Designing a minibinder for cellulose synthase operon protein D

The binder covers a mostly helical surface of cellulose synthase operon protein D from Gluconobacter, where phenylalanines and aliphatic side chains lie beside lysine and arginine. The binder itself has 69 residues and two helices. All structures and outcomes here are computed rather than measured, so read every effect on binding as a prediction.

Target sequence: MAIDFTLLLTELAREFDQQAGADARDSFLRKVGYRIACRVTLPPCETLLNLELEMNVQLATLGWGQTSLSLAETQARLRLTHDGLPSLGSTGTPPGSWLTACLAGLYEQWLMDQPNAAEGCRITWDPQTPANSIGSLLFEYGQ

Starting binder: NNYSPKEKEEILIMLIYYLFEYIKNYRKYQALKESGDNSKSSKEELKELKEAAEKYKDLAIDAIVDLIV

The two are predicted to dock like this:
């Protein structure tokens, strides 16, 4: 008989967020994302389409859905739209905050590791997106 | 990862322990820091609490990554 820890993990994440606060929680999970990216690496990519393909190969291995990459027209910033969240993807306060913060770290490290990566670029997201989103997470990468 | 289901359960239990030890030490650190006590014993306790919080934070991160990767 397999033990289903979903409810336990959901409530523990809620308590962790309440006790640590959102800033500390996001910083903690961004570091988790960095370390995953260091174990699950991307090859050098020459095009945005190749980068998207390689990211999706690794996301599929993790079971964490898929991403779509595009350039934001007005600011030359990279946008990542993440879909297909796993069953624990609603974890945290607000729902989805844990996976969102972890993906931010994962994407940031993957992008920083690419050839010709600009220094000082960060992954950011709208703090209201996890609270308002049912199916997609939106990230931006830039200065 | 190559962990059996039993091993994954053990790592998860350790993760829960590490997360709440981190929170416990972090909150004690914050409360003592905000108290304004500048005695030598308070400064020594602040150092110990910060070191413990960082230790459990790193252990928790390692456990999470082991479960995922």
């Amino acid at each position: 008989m397999a033990i289903d820890f979903t409810l336990l993990l959901t409530e523990l994440a809620r308590e962790f967020d309440q006790q640590a606060g959102a800033d500390a929680r996001d910083s903690f999970l961004r570091k988790v994302g960095y370390r995953i990216a260091c174990r699950v690496t991307l090859p050098p990519c020459e095009t945005l389409l190749n980068l998207e393909l390689e990211m999706n190969v690794q996301l599929a291995t993790l079971g964490w859905g898929q991403t779509s990459l595009s350039l934001a027209e007005t600011q030359a910033r990279l946008r990542l739209t993440h879909d297909g969240l796993p069953s624990l993807g609603s974890t945290g306060t607000p729902p989805g905050s844990w996976l969102t913060a972890c993906l931010a770290g994962l994407y940031e490290q993957w992008l920083m590791d690419q050839p010709n990566a600009a220094e000082g670029c960060r992954i950011t997201w709208d703090p209201q997106t996890p609270a308002n989103s049912i199916g997609s997470l939106l990230f931006e990468y830039g200065q | 990862n190559n962990y059996s289901p039993k091993e994954k359960e053990e790592i998860l239990i350790m993760l829960i322990y590490y997360l709440f030890e981190y929170i416990k030490n972090y909150r004690k650190y914050q409360a003592l820091k905000e108290s304004g006590d500048n005695s030598k014993s308070s400064k020594e306790e602040l150092k110990e609490l910060k070191e413990a919080a960082e230790k459990y934070k790193d252990l928790a991160i390692d456990a999470i990554v082991d479960l995922i990767v």

Each variant is made from the current lead, initially the starting binder, and compared with it. Substitutions carry forward only when a variant takes the lead.

What do V65L and D66A do on the second helix? The variant is expected to be a weaker binder. Binder Val65 lay against target Ile36 and Arg39, and binder Asp66 formed a salt bridge with that arginine. The variant cannot be placed reliably, and either the missing charge or leucine's shape could be responsible.

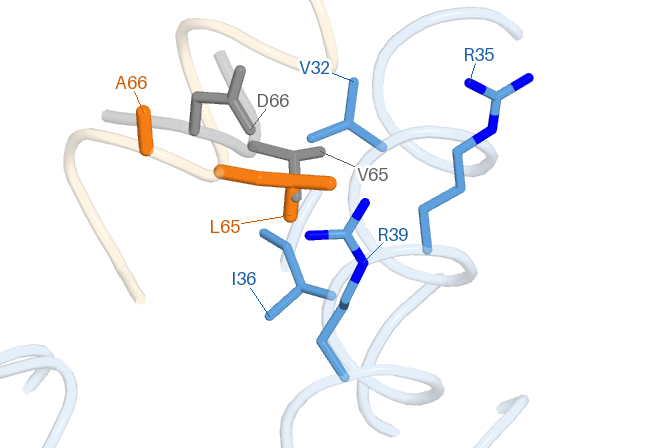
V65L and D66A are shown with old side chains gray, new ones orange, and target Val32, Arg35, Ile36 and Arg39 blue. Only one of the repeated predictions is pictured each time, with dashes for its possible hydrogen bonds; the description keeps to bonds found in a majority of the models.

How do L19H and A60F fare, one on each helix? They come out far behind in the prediction. Both original residues touched target Phe28, and binder Leu19 also met target Phe16. With no dependable model, one can only infer that histidine is too polar for this patch, phenylalanine too large, or both.

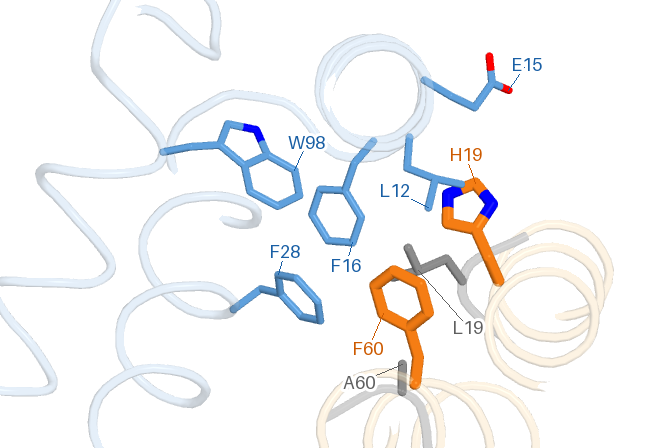
L19H and A60F appear with target Leu12, Phe16 and Phe28.

Does removing a hydroxyl through Y22F matter? It is predicted to be harmless, and the lead stays. Either ring rests on target Phe16, suggesting that the hydroxyl adds little.

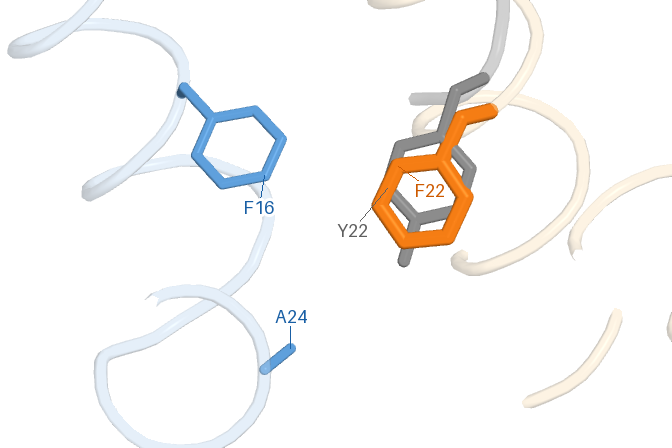
Y22F is shown beside target Phe16 and Ala24.

What about K40G, on the second helix? The prediction is essentially level, so lysine remains. Neither residue keeps contact with the target, which may explain the indifference.

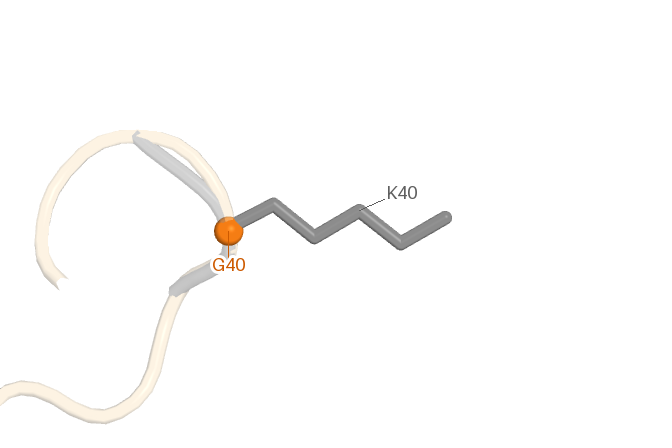
K40G is shown with the old binder overlaid on the new pose and no target residue nearby.

How does the first helix take K8Q with Y26H? The pair is computed to be favorable and joins the current lead. Position 8 has no lasting contact either way, while binder His26 grazes target Ala20, as tyrosine did, and also Ala24. Such light contacts do not reveal which substitution helps.

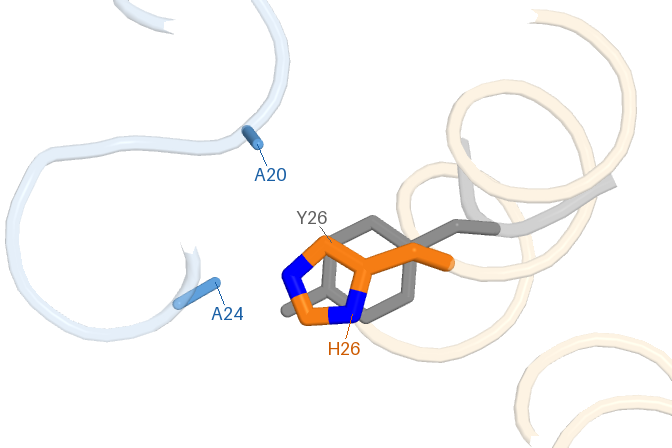
Y26H appears near target Ala20 and Ala24.

What happens when V69A shortens the binder's terminal side chain? A much weaker binder is expected. Valine nestled against target Ile36, Arg39 and Val40, and the variant has no trustworthy placement. Alanine's lone methyl probably covers too little of that surface.

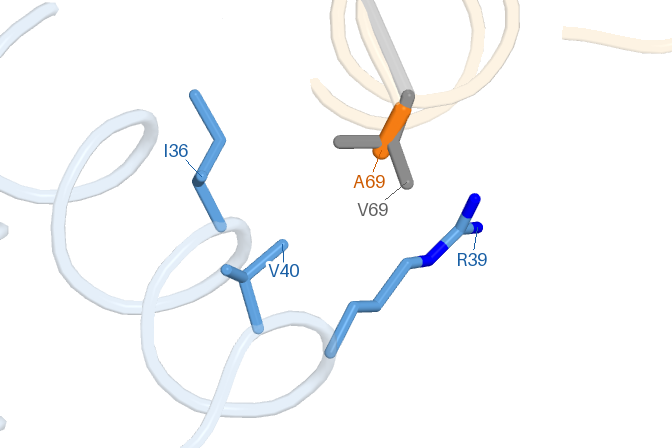
V69A is shown with target Ile36, Arg39 and Val40.

Does I64L, an exchange of isomers, register? It comes out ahead in the prediction and is kept. Both side chains reach from the second helix to target Phe28 and Val32. Leucine may fit better or favor the helix, though the unchanged partners leave this open.

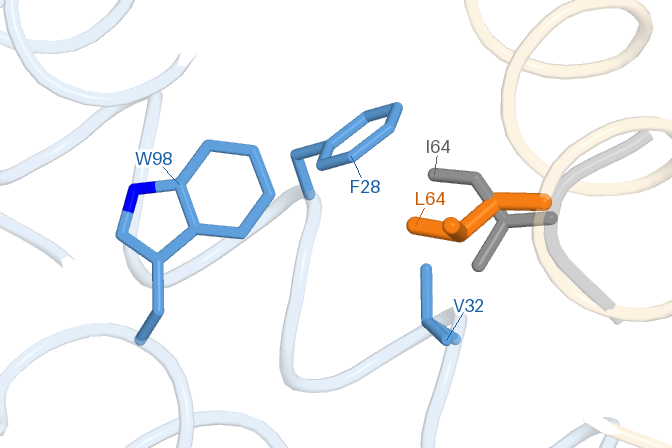
I64L appears with target Phe28, Val32 and Trp98.

What follows from D58E and A60E together? They are predicted to be very harmful. Binder Asp58 held target Arg35 through a salt bridge and a backbone hydrogen bond, while binder Ala60 sat against target Phe28. No reliable arrangement emerges. A charge beside that ring is plausibly costly, but lengthening the acid at 58 could also hurt.

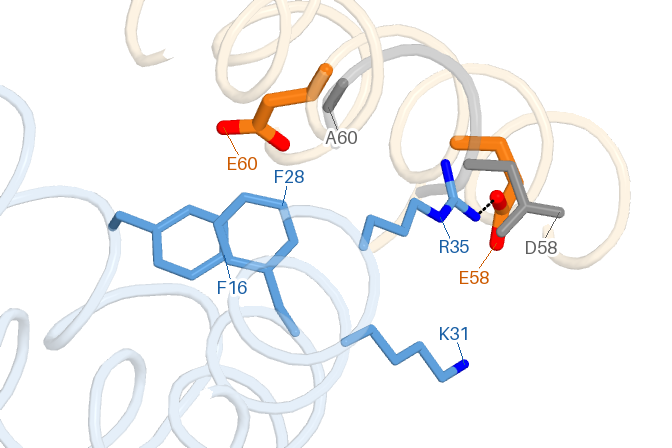
D58E and A60E are shown with target Phe28, Lys31 and Arg35.

How about L12P with V65T? This variant falls far behind in the prediction. Binder position 12 loses target Phe5 and Leu9, and binder Glu9 also leaves Phe5. Threonine at 65 retains target Ile36 and Arg39 but trades Val32 for Arg35. Proline may distort the first helix, and threonine's hydroxyl may suit its nonpolar neighbors poorly.

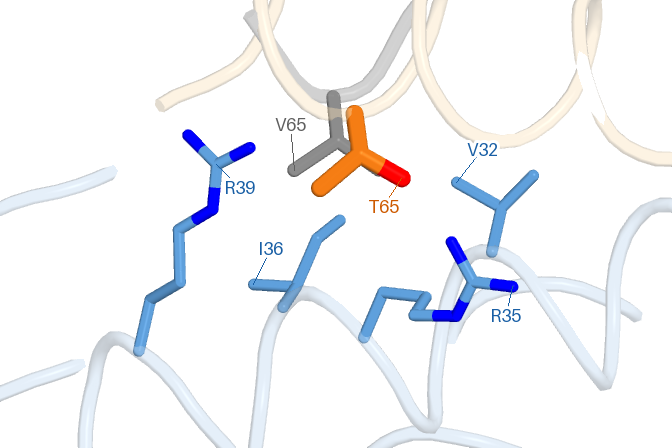
V65T appears among target Val32, Arg35, Ile36 and Arg39.

What does Y22E, an acid in place of a ring, bring? It is computed to be strongly unfavorable. Tyrosine leaned on target Phe16, and the new complex cannot be modeled with confidence. Since phenylalanine is tolerated here, the ring's nonpolar face seems to be what counts.

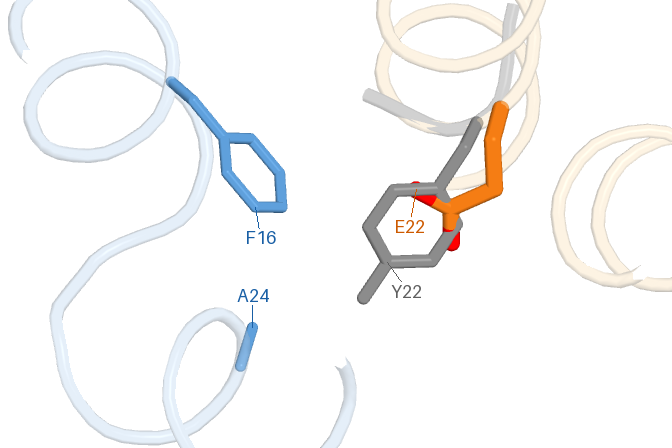
Y22E is shown near target Phe16 and Ala24.

Where do E9A and I61L leave the design? It is expected to be a far weaker binder. Binder Glu9 touched target Phe5, and binder Ile61 sat among target Phe28, Lys31, Val32 and Arg35. Leucine's branching might fit that spot badly, but the variant's placement is uncertain and the two effects cannot be separated.

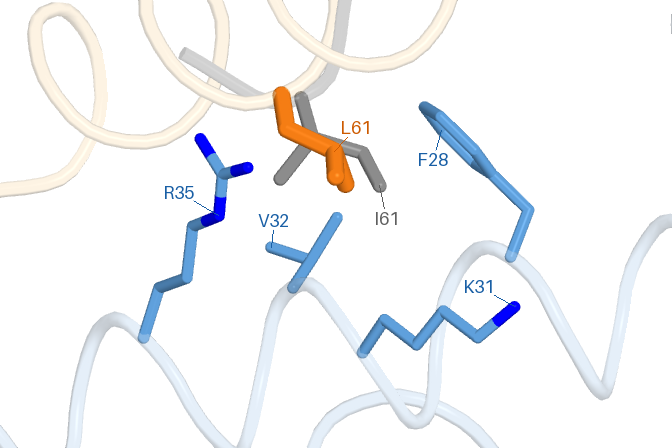
I61L appears with target Phe28, Lys31, Val32 and Arg35.

Do L64M and L67F shift the balance? Together they are computed to be about neutral and are not adopted. Methionine keeps target Phe28 and Val32 and adds Trp98, while phenylalanine brushes target Phe5 and Leu9 from a previously unengaged position. Binder Val69 loses target Arg39, perhaps offsetting those additions.

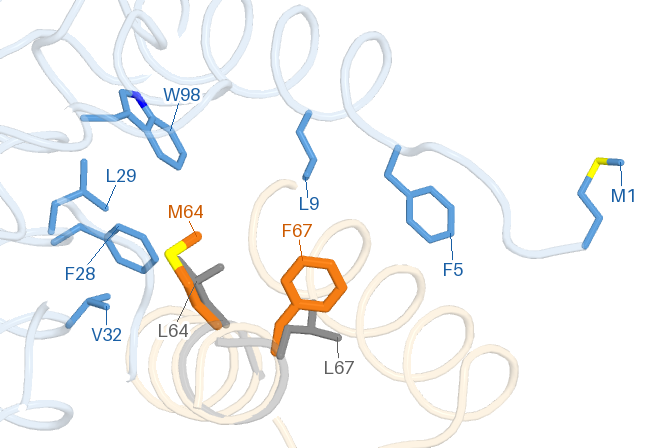
L64M and L67F are shown with target Phe5, Leu9, Phe28, Val32 and Trp98.

What comes of removing one carbon with I61V? It is predicted to be helpful and enters the current lead. Valine keeps isoleucine's target partners, binder Val65 gains target Arg35, and binder Arg27 loses target Gln19. A smaller residue that still branches near the backbone, unlike leucine, may let the helix settle more comfortably.

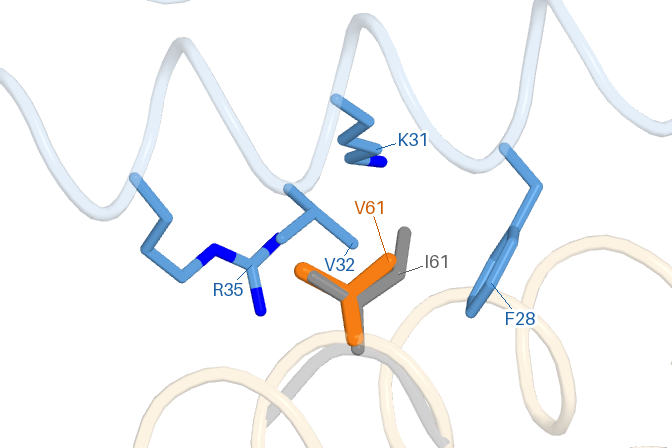
I61V appears among target Phe28, Lys31, Val32 and Arg35.

How do F20Y and K55F perform? The variant is expected to be a stronger binder and takes the lead. Binder Phe20 touched target Leu12 and Glu15, whereas tyrosine has no persistent partner, and position 55 has none before or after. Binder Leu19 also loses target Leu12. The contacts do not explain this gain.

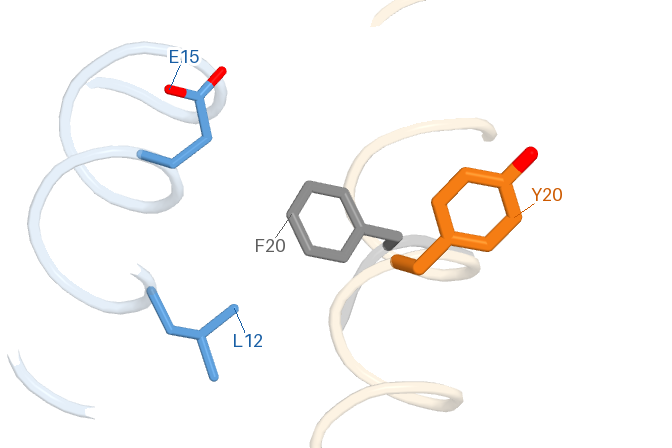
F20Y is shown with target Leu12 and Glu15.

And L19V, in the first helix? It comes out ahead in the prediction and is carried forward. Leucine met target Phe16 and Phe28, while valine meets target Leu12 and Phe16. Binder Leu15 and Ile16 gain target Leu12 and Leu8, respectively, although binder Pro5 leaves target Ile3. The shorter, still nonpolar side chain may let its neighbors approach.

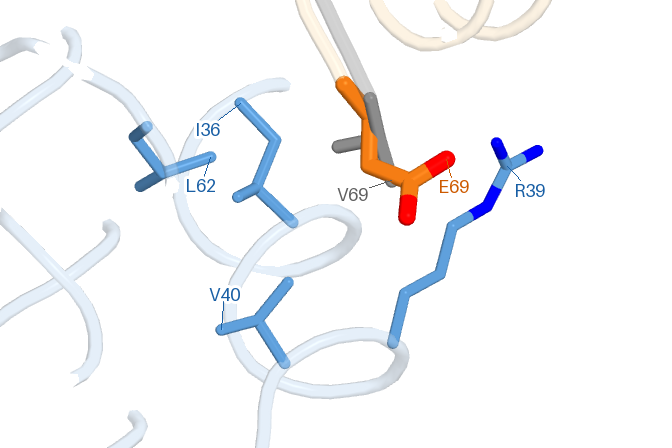
V69E is shown with target Ile36, Arg39, Val40 and Leu62.

That V69E substitution belongs to a variant tried just before L19V, so how does it fare together with P5Y? The pair is computed to be strongly unfavorable against the lead of that moment. Binder position 5 trades target Ile3 for Ala2, while glutamate at 69 forms a salt bridge with target Arg39 but loses Ile36 and Val40. In light of V69A, the lost nonpolar contact is a likely cost, though P5Y may contribute.

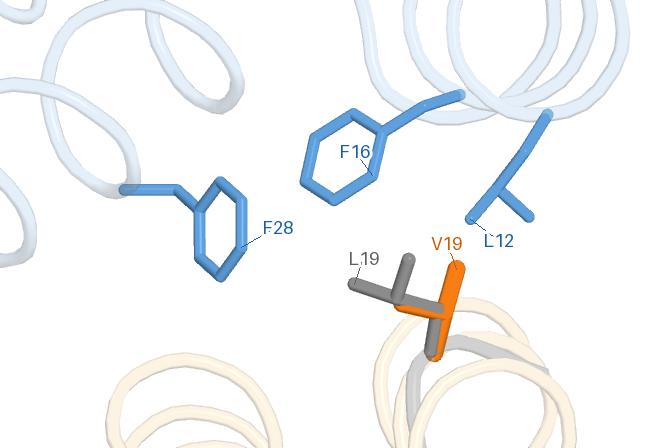
L19V appears with target Leu12, Phe16 and Phe28.

What do K57L and V65W do to the lead carrying Val19? They are predicted to be very harmful. Binder Lys57 hydrogen-bonded to target Ser27 and lay along Phe28, while binder Val65 fitted against target Val32, Ile36 and Arg39. The variant has no reliable placement. Leucine's side chain cannot make that hydrogen bond, and tryptophan may be too bulky.

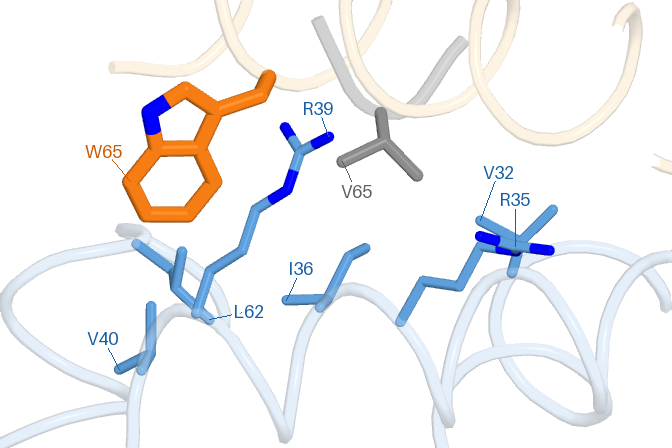
V65W is shown with target Val32, Arg35, Ile36 and Arg39.

The best design carries K8Q, L19V, F20Y, Y26H, K55F, I61V and I64L. It is expected to be a much stronger binder than the start, and its interface is modeled with confidence.

Final binder: NNYSPKEQEEILIMLIYYVYEYIKNHRKYQALKESGDNSKSSKEELKELKEAAEFYKDLAVDALVDLIV

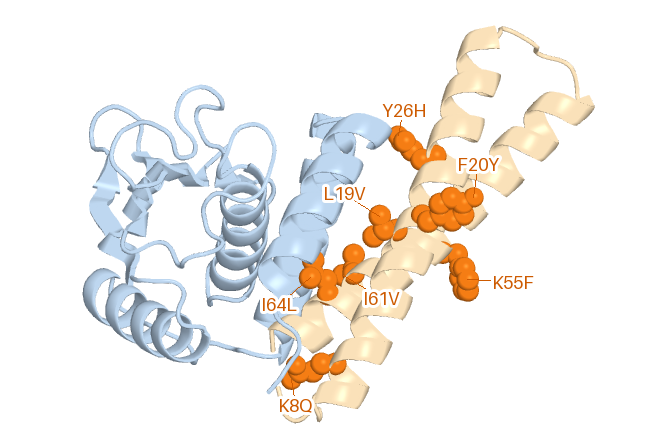
The final complex shows the target pale blue, the binder pale orange and the changed side chains as orange spheres.

The predictions favor a nonpolar face spread across both binder helices. On the first, Leu12, Leu15, Ile16 and Val19 cover the target's Phe5, Leu8, Leu9, Leu12 and Phe16, and an aromatic ring at binder position 22 also meets Phe16. On the second, Ala60, Val61, Leu64, Val65 and Ile68, followed by the terminal Val69, cover the target's Phe28, Val32, Ile36 and Val40. Alongside, binder Asp58, Asp62 and Asp66 pair with the target's Lys31, Arg35 and Arg39, though no variant isolates their worth.

The predictions argue most clearly against an acid at binder position 22 and against shrinking Val69. Paired substitutions also caution against proline at 12, histidine at 19, bulk or charge at 60, larger or polar residues at 65, and trading nonpolar contact at 69 for a salt bridge. The gains traceable to single substitutions all come from modest changes in aliphatic shape, at 19, 61 and 64.